Side-chain swaps in a nanobody against a DUF1905 protein

The target is a DUF1905 domain-containing protein from Microbacterium, possibly a single domain of it: MQVEFAADIWRWEARAELWCFVAVPDEISEALHELPGPRAGFGSVPVEVRLAASVWRTSIFPETARGRFVLPLKKAVRQRYGLGVGDRVTVSIETVGI

The starting nanobody, numbered sequentially along its chain, is: QVQLQESGGGLVQAGGSLRLSCAASGNTFGIFLMGWYRQAPGKEREFVAGILLDDIDYADSVKGRFTISRDNAKNTVYLQMNSLKPEDTAVYYCAANTADTDVTYWGQGTQVTVSS

Modelled complex:
Amino acid sequence: MQVEFAADIWRWEARAELWCFVAVPDEISEALHELPGPRAGFGSVPVEVRLAASVWRTSIFPETARGRFVLPLKKAVRQRYGLGVGDRVTVSIETVGI
Amino acid sequence: QVQLQESGGGLVQAGGSLRLSCAASGNTFGIFLMGWYRQAPGKEREFVAGILLDDIDYADSVKGRFTISRDNAKNTVYLQMNSLKPEDTAVYYCAANTADTDVTYWGQGTQVTVSS
């Protein structure tokens, strides 16, 4: 499964140090929940992520109460493109190994 | 690196209670996900409870009996286990993920034994 979406960067407010995430849109999250095959730890889904010129492999994690997946945005990626909280980015994800 | 240390396991009679603790040390700043898995003899390791950011989830088999909580100041997660059943007997493992890595860190485990 390969999808592209636009999302706003938000921070986890419970920590003083800056940690940033994007939420996978609800329709895409619903489709991800329907995928067959094994999940990694905490119900995570392994993905290849594309953002601008960067491509990397990571996992997206389910927020069960909200019914959505979240993607951590690594500090190195944010620094490379000057991205911060409130910025809107286009992200492509492709499920891997499932 | 993150190191996880579980404590609080032991032997308890059915219907009893235990409280597990897992303390994280090392490079703990990016821990956004902590939780508990368990593994009974001859079975695969299974999810018990977790806290993702501020979102809490439980396995159906423990919902209503187990409560997970977190102390951010101590980088510690707790599992309060009430109304214990013999089926809860397992090694309980703490697990954590950081925002900077795609690796899950695991503790060494603590044994919980529930006698009938």

All structures and effects on binding are computed predictions, not measurements.

Round 1 swaps L to V at position 53 in CDR2, where the leucine rests against target W10, W12 and F21. The swap is predicted to be detrimental to binding. The variant cannot be placed on the target with confidence; the shorter valine may fail to reach these aromatic rings.

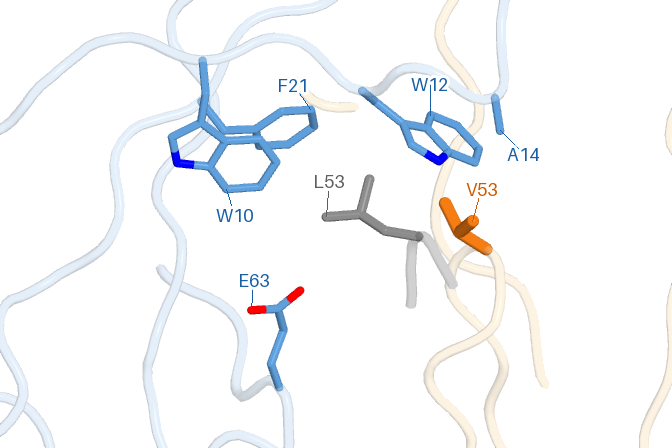
L to V at position 53, overlaid on the earlier pose near target W10, W12 and F21, with the old side chain gray, the new one orange and target residues blue. In every panel, a dashed line is a polar contact in that particular model; a bond that most other predictions lack is treated as absent in the text.

Round 2 swaps L to A at position 33 in CDR1, which contacts target F42 and F61. The modelled association is stronger, and this variant becomes the working design. A33 touches only F42, which now lies against binder N97 instead of the framework rings of Y37 and F47. The smaller side chain perhaps gives F42 room to settle.

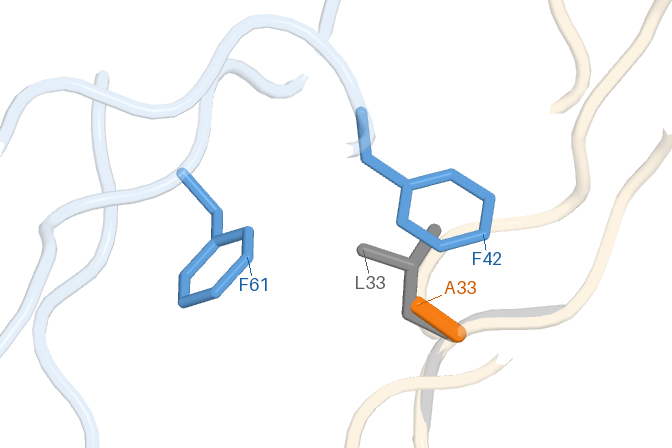
L to A at position 33, with target F42 and F61.

Round 3 pairs F to S at position 29 in CDR1 with A to L at position 99 in CDR3. The old side chains touch target E17 and W19, respectively. With both installed, the nanobody is expected to be an inferior binder. S29 has a backbone hydrogen bond to W19, and L99 reaches both W19 and target F21, but this round cannot separate their effects.

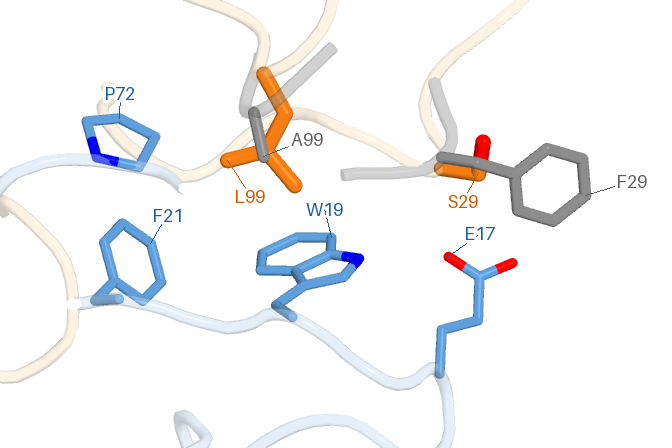
F to S at position 29 and A to L at position 99, with target E17, W19 and F21.

Round 4 changes A to Y at position 95 and A to L at position 96 in CDR3. A95 sits against target F42, and A96 only grazes it. Modelled with the target, the variant appears a far weaker binder. No reliable arrangement emerges, possibly because one or both larger residues crowd F42 or disturb the loop's base.

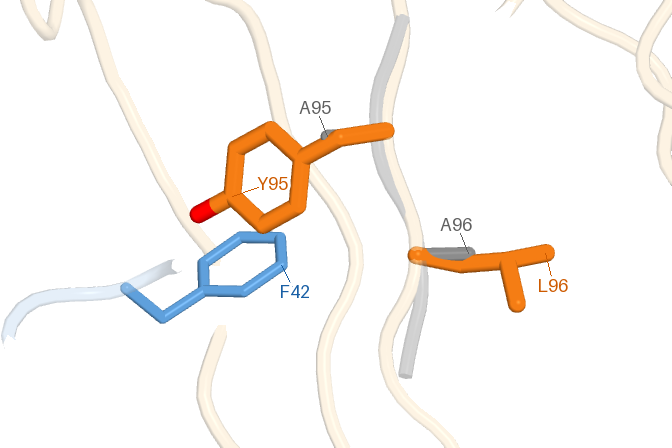
A to Y at position 95 and A to L at position 96, overlaid on the earlier pose beside target F42.

Round 5 changes T to A at position 28 and G to Q at position 35 in CDR1, which brush target R15 and F42, respectively. After these swaps, predicted affinity is far lower. The binding geometry is again uncertain. Glutamine may not fit near F42, although the loss of threonine could also contribute.

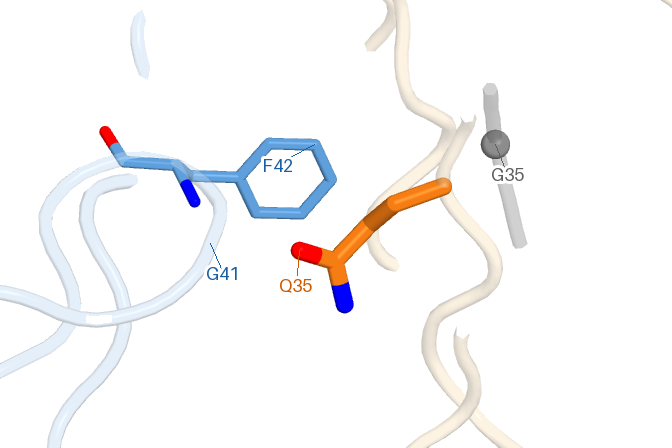
G to Q at position 35, with target G41 and F42.

Round 6 swaps N to Y at position 97 in CDR3, which touches target F42 and F61. This leaves the predicted hold looser than in the working design. Y97 keeps the same partners, so the contacts offer little explanation; the ring may be too bulky here.

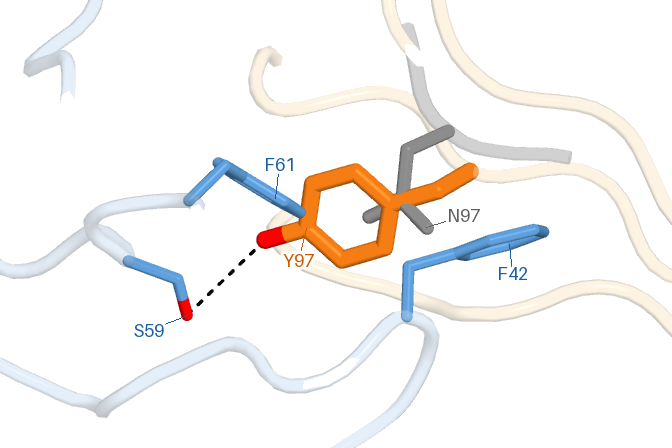
N to Y at position 97, with target F42, S59 and F61.

Round 7 combines F to S at position 29 with D to T at position 57 in CDR2. F29 leans on target E17, and D57 hydrogen-bonds to target T64. The pair is predicted to benefit binding and is carried forward. S29 hydrogen-bonds to E17 and, through backbone, to target W19, while T57 only skims T64. Binder D100 gains a hydrogen bond to the backbone of target K75. Serine plausibly suits the charged E17, but neither swap is tested alone.

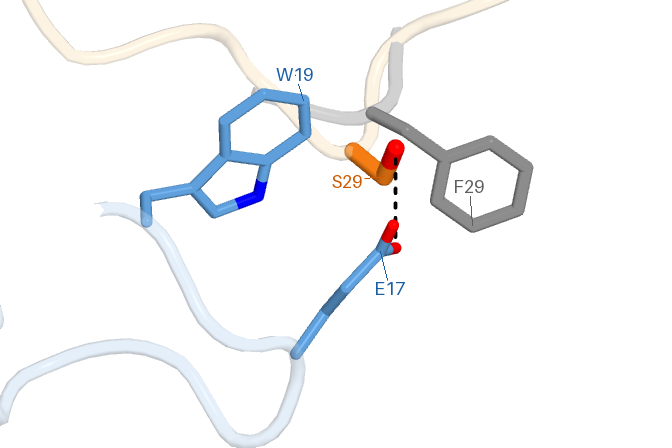
F to S at position 29, with target E17 and W19.

Round 8 makes only A to L at position 99, where alanine lies against target W19. The computed association is weaker than in the working design. L99 adds contact with target F21, but hydrogen bonds vanish from binder S29 to target E17 and W19, and from binder N75 to target R15. The extra bulk may displace that target loop, which could also account for round 3.

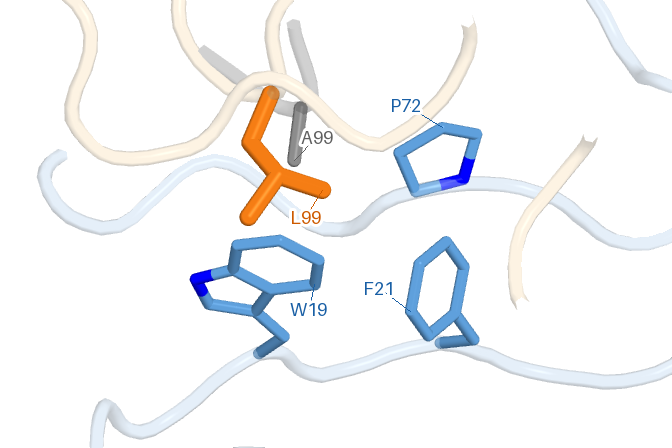
A to L at position 99, with target W19, F21 and P72.

Round 9 swaps D to E at position 100 in CDR3, which touches target W19 and hydrogen-bonds to the K75 backbone. With glutamate installed, the nanobody is expected to be a superior binder, and it becomes the working design. E100 keeps those contacts and also reaches target K74. The longer chain probably brings its negative charge closer to the lysines.

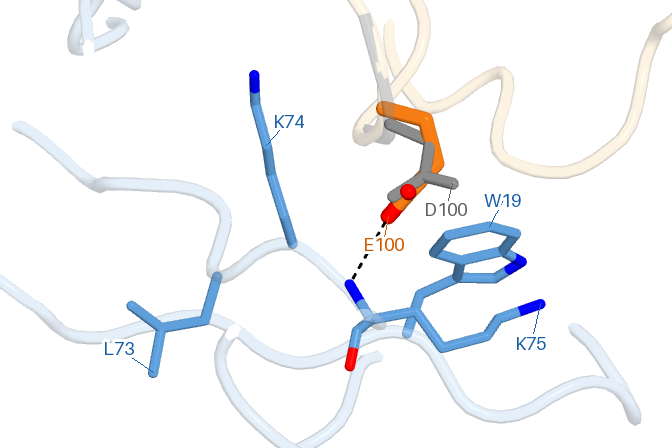
D to E at position 100, with target W19, K74 and K75.

Round 10 swaps F to I at position 32 in CDR1, which nestles among target W12, F21, F61 and P72. In the modelled complex, the variant seems a weaker binder. I32 retains the aromatic neighbours but loses P72, suggesting that a broad ring fills this site more completely.

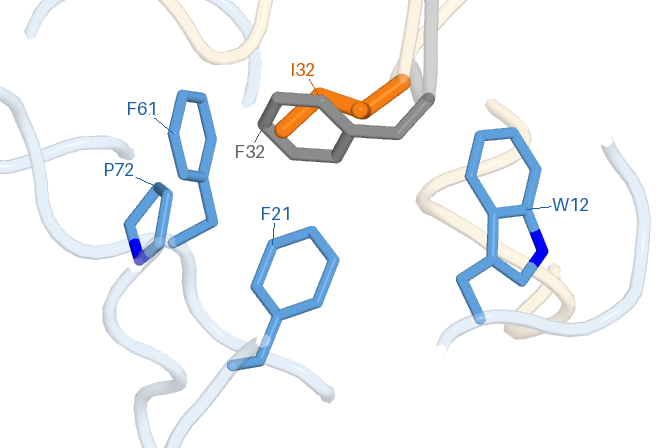
F to I at position 32, with target W12, F21, F61 and P72.

Round 11 swaps N to E at position 97, beside target F42 and F61. Afterwards, predicted affinity is far lower. E97 touches the same rings, while binder I31 loses its backbone hydrogen bond to target R15. Like tyrosine, glutamate may be too long here, and its charge probably adds a cost in these nonpolar surroundings.

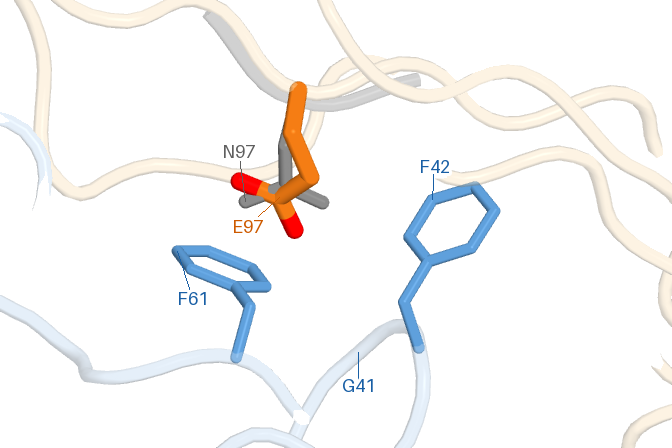
N to E at position 97, with target G41, F42 and F61.

Round 12 changes S to W at position 29 and I to M at position 31 in CDR1. By now S29 only grazes target E17 and W19, while I31 has its backbone hydrogen bond to target R15. Together the swaps loosen the predicted hold. W29 contacts target E17, W19 and K75, but M31 lacks the hydrogen bond, and binder A99 and E100 lose W19. Either swap might unsettle this target loop.

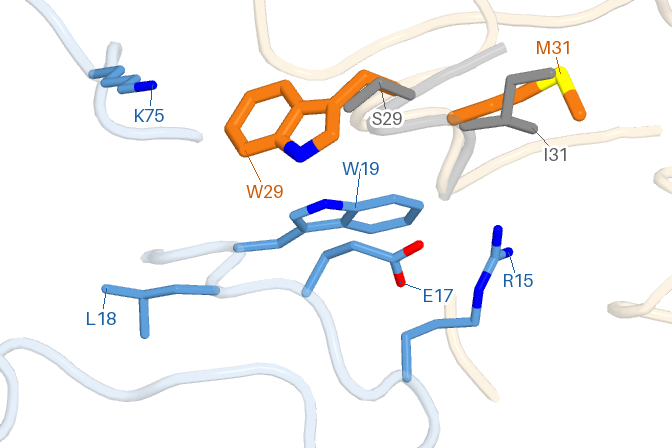
S to W at position 29 and I to M at position 31, with target R15, E17, W19 and K75.

Round 13 swaps D to L at position 102 in CDR3, which rests on target T58. The swap is predicted to be highly detrimental to binding. L102 touches T58 and target R57, but binder F32 loses target P72, and binder E100 loses its hydrogen bond to target K75. An acid probably suits the positive R57 better than leucine does.

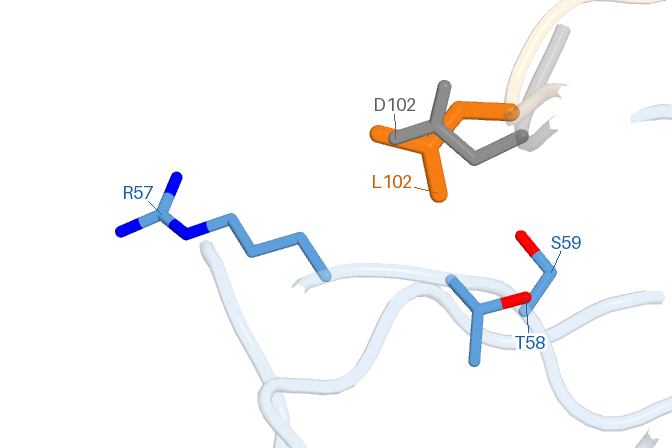
D to L at position 102, with target R57, T58 and S59.

Round 14 changes G to P at position 30 in CDR1 and L to Y at position 52 in CDR2. G30 brushes target W19, and L52 lies against target F61. The modelled association is far weaker than in the working design. P30 meets target E17 and W19, while Y52 trades F61 for target P62 and a hydrogen bond to T64. Binder F32, L53 and D55 lose target P72, W10 and E63, respectively. Proline's rigidity, tyrosine's bulk or both may shift the fit.

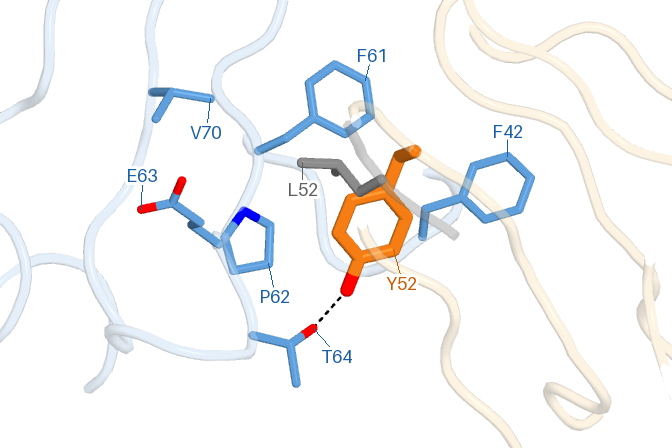
L to Y at position 52, with target F61, P62, E63 and T64.

Round 15 swaps D to Y at position 55 in CDR2, which touches target E63, T64 and A65 and hydrogen-bonds to the T64 and A65 backbone. With tyrosine installed, an inferior binder is expected. Y55 still touches E63 and T64 but forms neither hydrogen bond. A compact carboxylate likely suits the backbone of this short helix better.

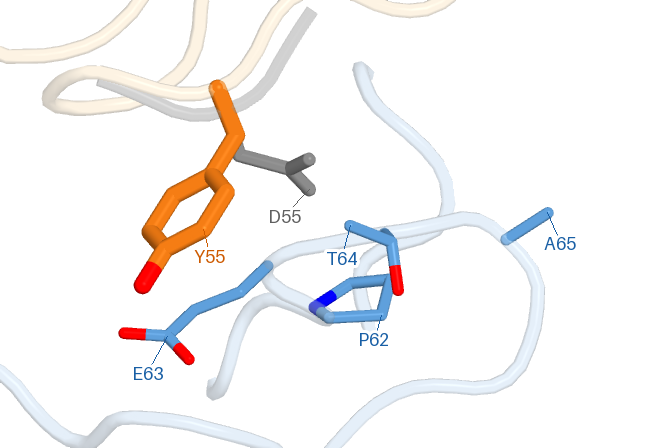
D to Y at position 55, with target E63, T64 and A65.

Round 16 swaps I to F at position 31, whose backbone hydrogen-bonds to target R15. Modelled in complex, the variant appears a weaker binder. F31 only skims target W12, R15 and W19, the hydrogen bond is gone, and binder E100 loses W19. As with methionine, a longer side chain may disturb the backbone's position.

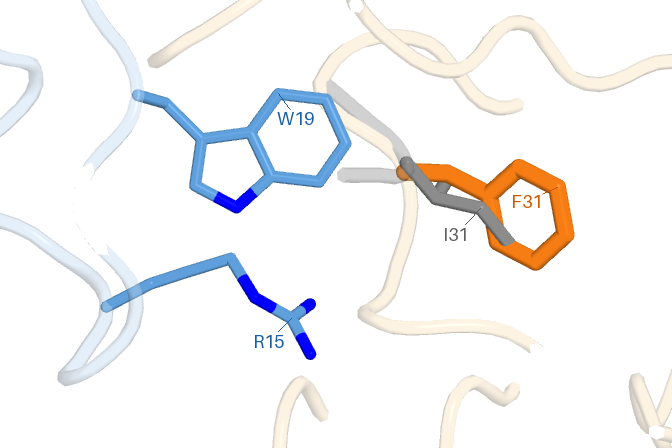
I to F at position 31, with target R15 and W19.

The best design comes from round 9 and carries F to S at position 29, L to A at position 33, D to T at position 57 and D to E at position 100. It is predicted to bind far better than the starting nanobody, with moderate confidence in the interface. Its sequence is: QVQLQESGGGLVQAGGSLRLSCAASGNTSGIFAMGWYRQAPGKEREFVAGILLDDITYADSVKGRFTISRDNAKNTVYLQMNSLKPEDTAVYYCAANTAETDVTYWGQGTQVTVSS

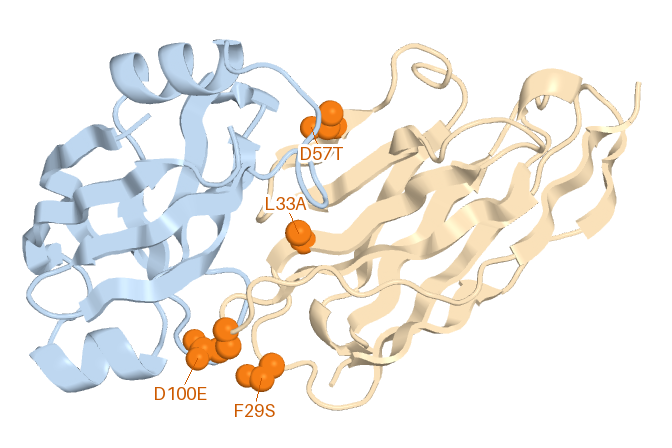
The final complex, with the target pale blue, the binder pale orange and side chains that differ from the start as orange spheres.

Against this target, the predictions favor a nonpolar centre, with binder F32 and L53 filling the aromatic patch around target W12 and F21. They favor compact, uncharged binder residues nearby: A33 and N97 at target F42, and A99 at target W19. Keeping binder G35, L52, A95 and A96 also looks prudent, though these are changed only in pairs. At the edges, they favor acids, with binder D55 at the target T64 and A65 backbone, E100 near target K74 and K75, and D102 near target R57, along with binder I31 for its backbone hydrogen bond to target R15. They disfavor shrinking binder position 32 or 53, enlarging position 97 or 99, and replacing the acids at positions 55 and 102 with hydrophobic side chains.